# Mutating a minibinder against a bacterial PIN-family toxin

The starting design is a helical minibinder of 63 residues. It rests its first two helices against the target, a putative PIN-family toxin from a bacterial toxin-antitoxin system.

Starting design: NIIEALLIAAKYADDPEEFNDMLEELEKRYKSKRSKKEIKAVMALLKKMSLEEVSDYLESKKQ

Target: MTRSVPDTNIWFASIQWHGRPRRIRTLGERRLIVLITSQAILAELTHVMRDYFGYSDDEAYMWHKRIIAHTDIVHPTRWVNAVPDDPDDNKFVECALEGKAQYVISRDQDLLRLGEYEGIRMADDVEFLDILRAEGVVRHPSQGG

Predicted complex (target, then binder):
Amino acid sequence: MTRSVPDTNIWFASIQWHGRPRRIRTLGERRLIVLITSQAILAELTHVMRDYFGYSDDEAYMWHKRIIAHTDIVHPTRWVNAVPDDPDDNKFVECALEGKAQYVISRDQDLLRLGEYEGIRMADDVEFLDILRAEGVVRHPSQGG
Amino acid sequence: NIIEALLIAAKYADDPEEFNDMLEELEKRYKSKRSKKEIKAVMALLKKMSLEEVSDYLESKKQ
Repeated sequence: MTRSVPDTNIWFASIQWHGRPRRIRTLGERRLIVLITSQAILAELTHVMRDYFGYSDDEAYMWHKRIIAHTDIVHPTRWVNAVPDDPDDNKFVECALEGKAQYVISRDQDLLRLGEYEGIRMADDVEFLDILRAEGVVRHPSQGG
Repeated sequence: NIIEALLIAAKYADDPEEFNDMLEELEKRYKSKRSKKEIKAVMALLKKMSLEEVSDYLESKKQ
């Protein structure tokens, strides 16, 4: 089963808007894929939700509990400098290493330019869903025809 | 800070019309007239700038 780490912006977009990030989160909730996260990623998500987007404490807590209920939580023991130009992004690679993820899902160009790190592929949400379609996880084409 | 929300929306929009739709959904989170006015100002910028140009503008507004 496909194992992947959404970055913080993918998680937030999945909460706030319809679209591909929400579809990815829903696949994880339905156990069609395995989503992986860490406390560092969840802490950043909570900070973004409350401090930048005006979510109440109750809303942020509800989402924290929902994510934990449907996502593999890992505790990285190895620290890397995979993204020297943006060290805050290293946590996604560290999470993926600990969780034995095949993908980190992100639209961040610093991560996408990395391409691959120790067998972990950086992919955006479009590419990730295309990969899942090719694997037969996602039905081809109710996309308007 | 609403600027970060706007940057995320710009990254995930496929085209300006989708970005506008995403901004309308985001506006429901913010009740102040100031935040709503700032969202609408970004919508107006899309009439004369590309999504990439709007994203660059928003990056310049971060603290």

The binder's helix 1 lies along the target's aromatic W17, Y52 and F53, while helix 2 also covers W17 and reaches the target's Y55 and E59. All structures and effects on binding are computed, not measured. Mutations are always in the binder and are made on the current lead, initially the starting design.

1. What follows from Y12F, F19Q and E27W? Only Y12 has steady contacts, packing against the target's N9, I10, A13, P21 and R107 and hydrogen bonding to the I10 backbone. The set is predicted to weaken binding. No reliable pose emerges, and the lost hydroxyl cannot be separated from possible effects on the fold.

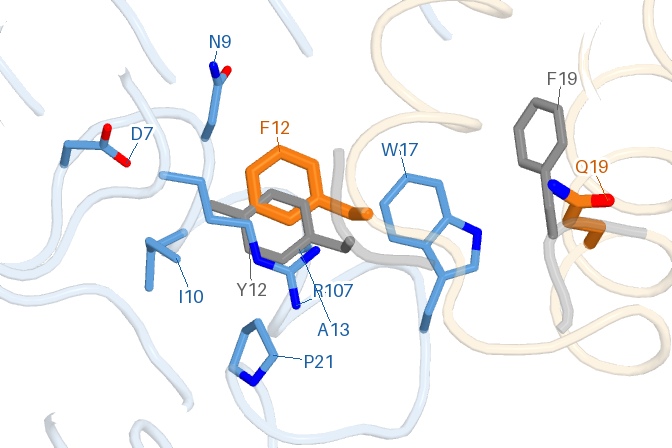
Y12F and F19Q (old side chains gray, new orange), with the target's I10, A13 and P21 in blue. Throughout, dashed lines are the polar contacts of just the one model drawn; the discussion ignores those that don't recur across predictions.

2. How do E25K, L26F and Y30F fare? E25 and L26 touch the target's W17, L26 and Y30 touch its F53, and Y30 hydrogen bonds to its Y52 backbone. The predicted effect is negative. The binder's placement becomes uncertain, perhaps because a bulkier residue 26 crowds the target's rings.

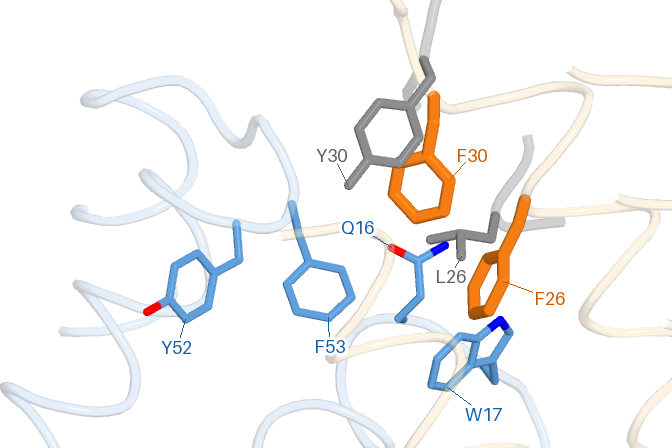
Y30F and L26F, laid onto the earlier pose, with target W17, Y52 and F53.

3. A9 and E25 lie against the target's W17, and D14 forms a salt bridge with its R20. What do A9E, D14E and E25D do? They are predicted to impair binding. There is no dependable pose, but burying a charge against tryptophan could be costly.

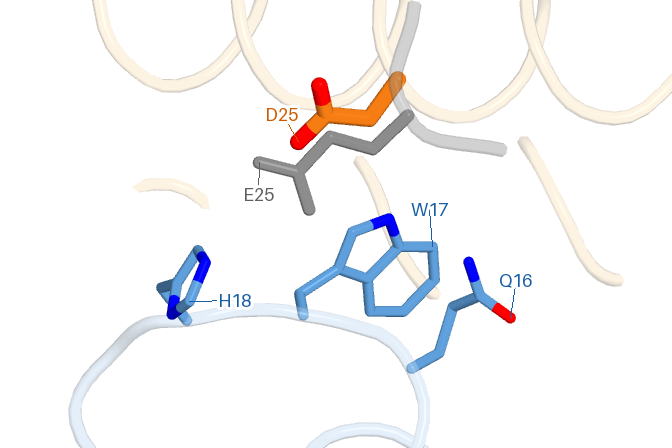
E25D, laid onto the earlier pose, with target Q16, W17 and H18.

4. What about N1S, A9I and Y12F? N1 grazes the target's D51 and Y52, A9 meets its W17, and Y12 hydrogen bonds to its I10 backbone. This design is expected to be a much stronger binder and becomes the current lead. I9 reaches both W17 and F53 of the target, while the binder's F12 loses the hydrogen bond but adds contact with W17. Elsewhere, E25 trades packing against W17 for a hydrogen bond to the target's Q16. Fuller nonpolar packing probably helps, though no mutation is isolated.

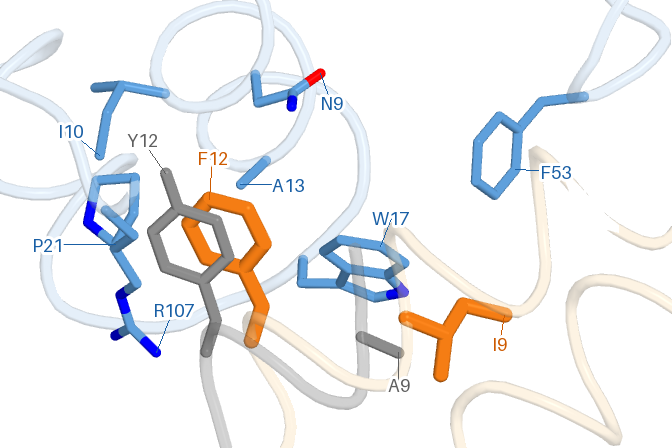
Y12F and A9I with target I10, W17 and F53.

5. F19, L23 and S60 have no lasting contact with the target. Do F19Q, L23Q and S60K matter? They are predicted to be highly deleterious. No trustworthy pose results, possibly because F19 and L23 support the binder's core, where polar glutamine would fit poorly.

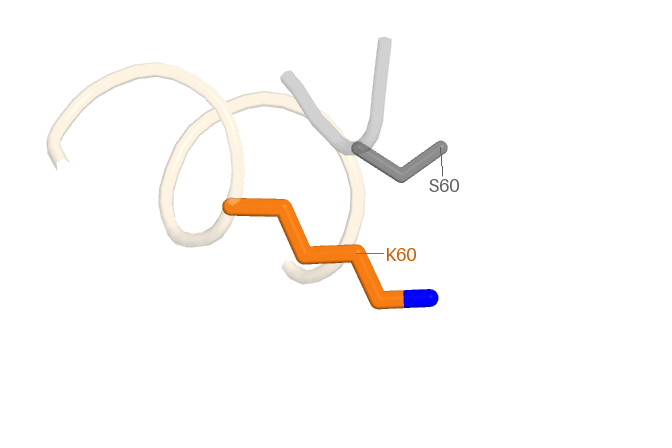
S60K, laid onto the earlier pose, with no target residue close enough to draw.

6. E4 rests on the target's Y52, I9 on its W17 and F53, and the binder's F12 in the pocket around target I10 and P21. How do E4I, I9L and F12D compare? They are predicted to weaken binding greatly. The pose is unresolved, and swapping a well-packed ring for a small charged group is the likeliest cause.

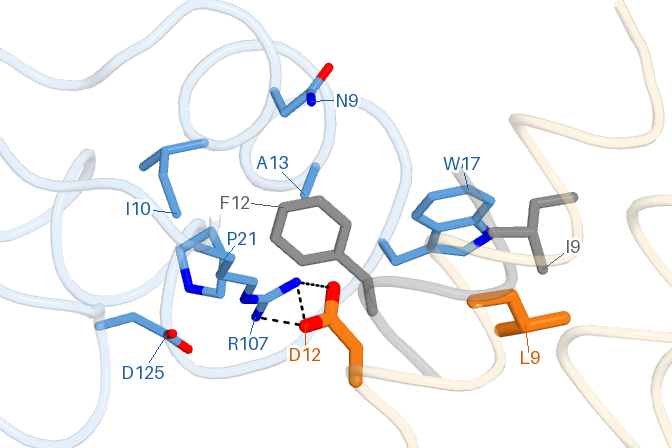
F12D and I9L with target I10, W17 and P21.

7. What happens with K11L, F12Q and R29Y? K11 makes a backbone hydrogen bond with the target's R107, the binder's F12 fills the pocket, and R29 touches target Y55 and pairs with E59. The predicted effect is strongly negative. The binder finds no convincing position, plausibly through losing both ring packing and a salt bridge.

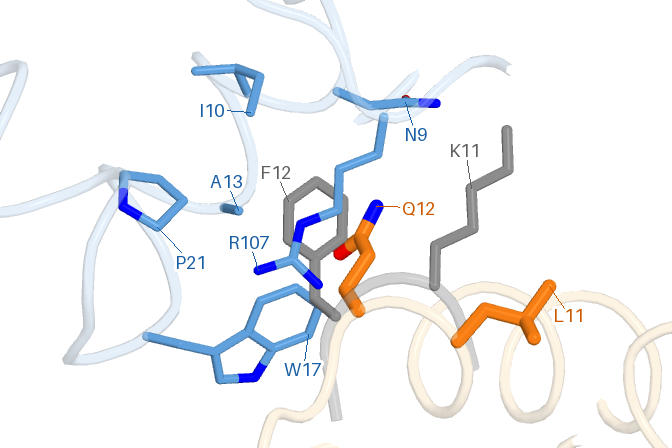
F12Q and K11L, laid onto the earlier pose, with target N9, W17 and R107.

8. A5 meets the target's Y52 and F53, I8 meets its N9, W17 and F53, and D14 only brushes its R20 and R107. What comes of A5H, I8V and D14E? They are predicted to impair binding severely. The new contacts are uncertain, but histidine may crowd the aromatic patch while valine underfills it.

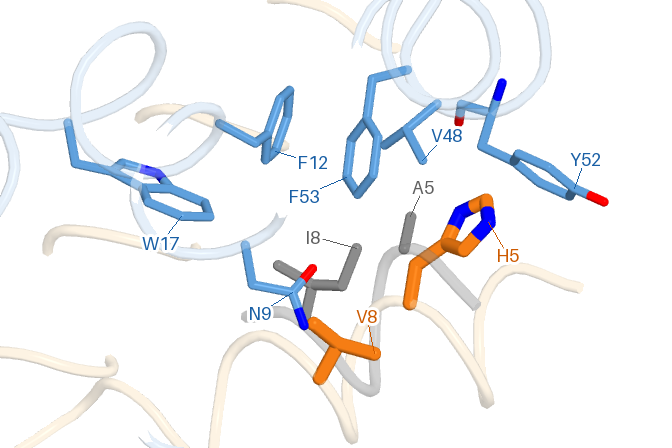
I8V and A5H with target W17, Y52 and F53.

9. How do E27W, Y30K and K33P turn out? Y30 hydrogen bonds to the target's Y52 backbone, while the other two lack steady contacts. The set is predicted to improve binding greatly and is carried forward in the current lead. K30 keeps that hydrogen bond, and W27 and P33 stay off the interface, so the contacts do not explain the gain.

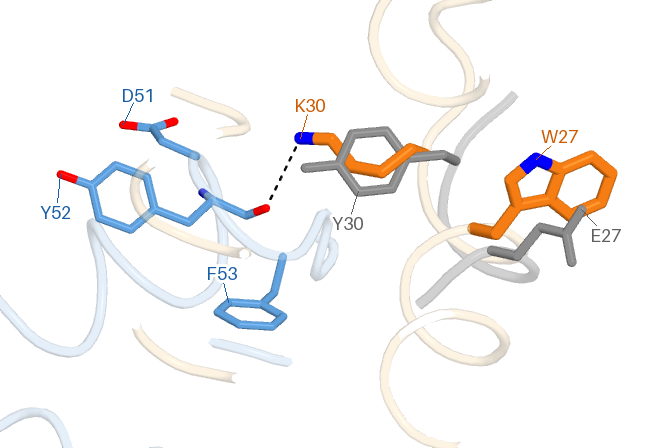
Y30K and E27W with target D51, Y52 and F53.

10. K11 has its backbone hydrogen bond with the target's R107, while F19 and N20 sit outside the interface. What is the effect of K11R, F19Q and N20L? The design is expected to be a far weaker binder, with no reliable pose. F19Q has now appeared in three unfavorable designs, suggesting a structural role for F19.

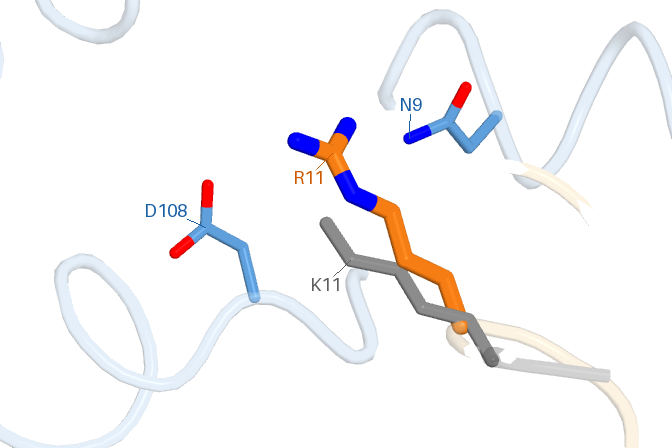
K11R with target N9 and D108.

11. What do S1V, A5E and F12Y bring? S1 skims the target's Y52, A5 sits against its Y52 and F53, and the binder's F12 occupies the pocket. They are predicted to be strongly deleterious, and the pose is unsettled. Tyrosine fitted the pocket in the starting design, so suspicion falls more on the charge at position 5.

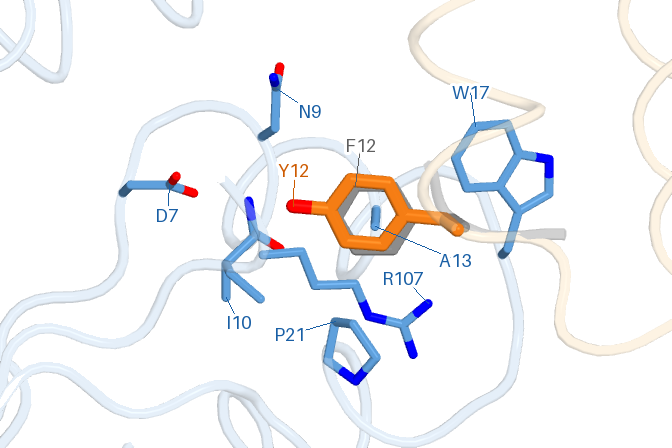
F12Y with target I10, A13 and P21.

12. E4 and K30 contact the target's Y52, and I8 nestles among its N9, W17 and F53. How do E4M, I8S and K30R perform? They are predicted to weaken binding sharply. No clear pose emerges, and small, polar serine probably cannot replace isoleucine's packing.

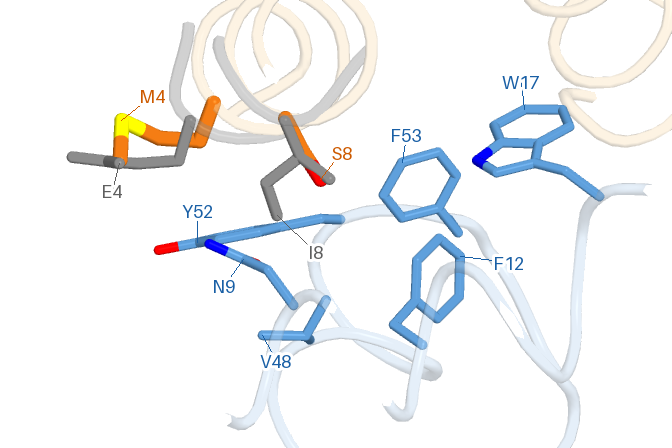
I8S and E4M with target W17, Y52 and F53.

13. E4 leans on the target's Y52, A5 on its Y52 and F53, and R29 engages its Y55 and E59. What results from E4R, A5V and R29N? The predicted effect is heavily negative. R4 adds a hydrogen bond to Y52 and V5 keeps both neighbors, but N29 merely grazes the target's Q16. The lost salt bridge may be responsible, along with reduced packing at binder positions 8, 9 and 12.

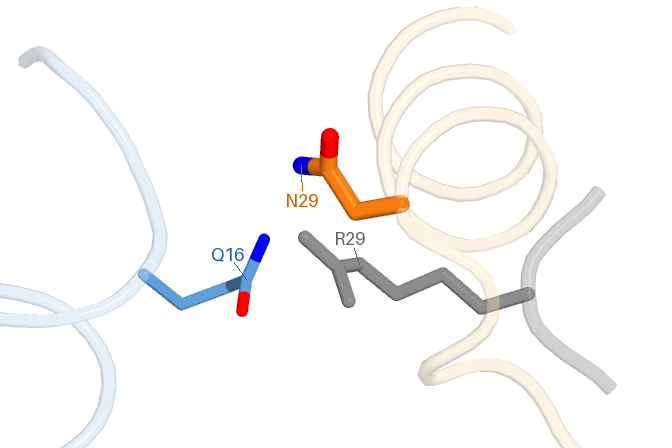
R29N with target Q16, the old binder laid onto the new pose.

14. A10, A41 and M49 make no consistent contact with the target. What changes with A10V, A41K and M49G? The set is predicted to be neutral, and the current lead stays. The new residues also lie off the interface, which may explain the tolerance, while R29 picks up contact with the target's G54.

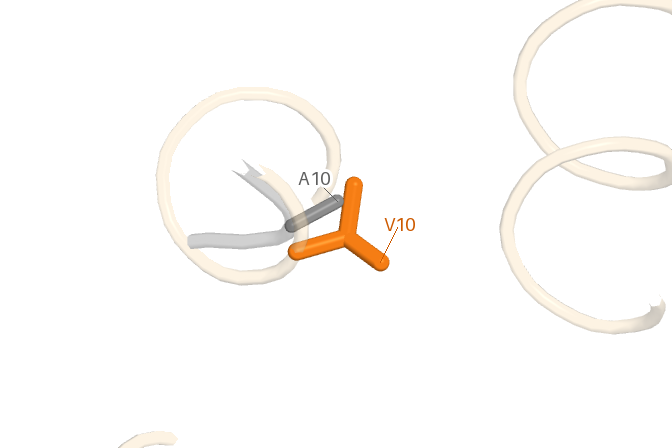
A10V, with no target residue close enough to draw.

15. What about F12Q, M22L and R29Y? The binder's F12 fills the pocket, M22 covers target W17, and R29 pairs with target E59. They are predicted to impair binding greatly, leaving no dependable pose. F12Q and R29Y recur from design 7, which points to one or both.

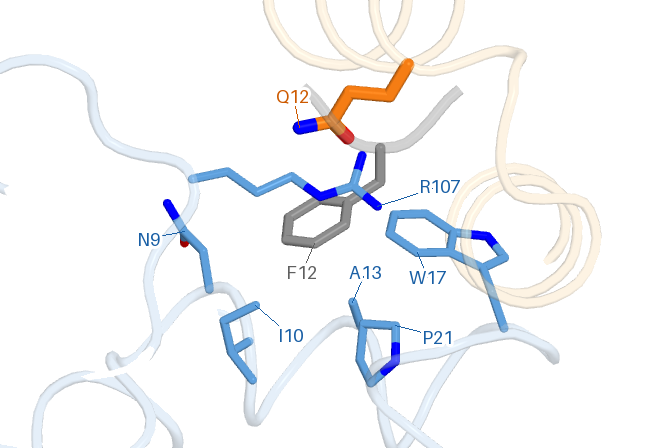
F12Q, laid onto the earlier pose, with target I10, W17 and P21.

16. M22 touches the target's W17, E25 hydrogen bonds to its Q16 and W17, and R29 bridges to its E59. How do M22Q, E25K and R29E fare? The design is expected to be a much weaker binder. Its placement is uncertain, but E29 could repel the target's E59, and the other mutations may disturb the contacts around W17.

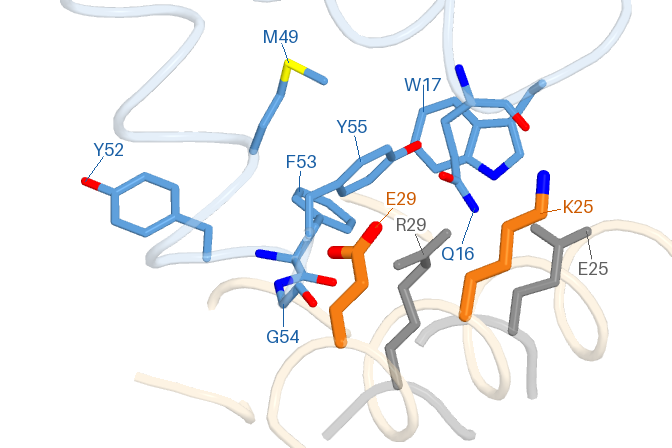
R29E and E25K, laid onto the earlier pose, with target Q16, W17 and Y55.

17. What do S1D, D14E and M22I do? S1 lightly touches the target's Y52, D14 pairs with its R20, and M22 lies on its W17. They are predicted to be highly deleterious. Without a reliable pose the cause is unclear, though the acid's length or methionine's flexibility may matter.

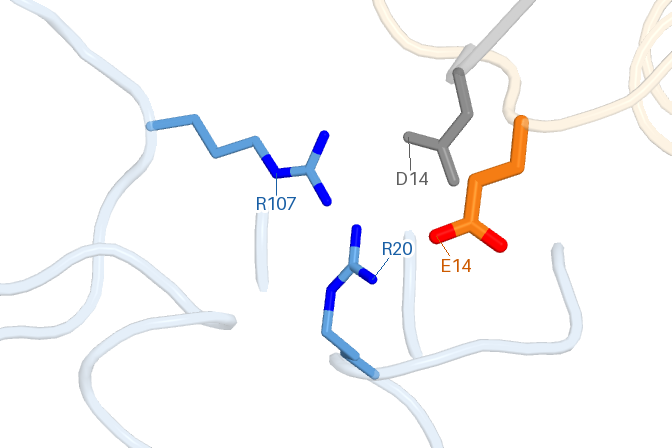
D14E, laid onto the earlier pose, with target R20 and R107.

The best overall is design 9, which carries N1S, A9I, Y12F, E27W, Y30K and K33P and is predicted to bind far more strongly than the starting design.

Final design: SIIEALLIIAKFADDPEEFNDMLEELWKRKKSPRSKKEIKAVMALLKKMSLEEVSDYLESKKQ

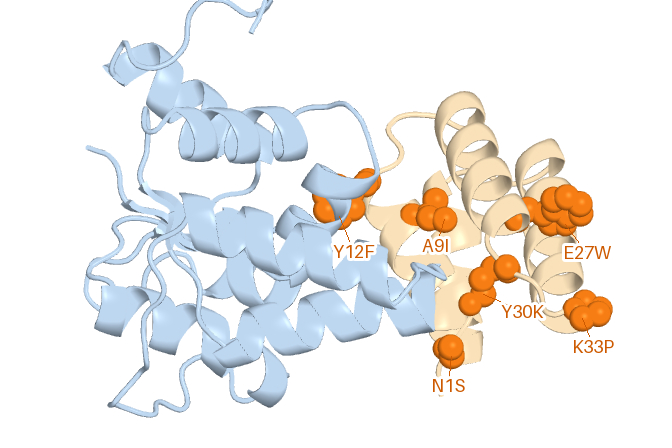
The final complex, with the target pale blue, the binder pale orange and side chains that differ from the start as orange spheres.

For this target, the predictions favor a nonpolar face on binder helix 1: a small alanine at 5, isoleucines at 8 and 9 against the target's W17 and F53, and phenylalanine at 12 in the pocket around the target's I10, A13 and P21. The binder's M22 and L26 extend that face. Around it they favor polar partners: D14 for the target's R20, E25 for its Q16 and W17, R29 for its E59, and K30 for its Y52 backbone, along with K11's backbone hydrogen bond with target R107.

The predictions disfavor polar or charged residues on the nonpolar face, loss of arginine at 29, glutamate at 14, and glutamine at 19, even though that last position has no steady target contact. Because the mutations came in groups, each of these preferences is an inference.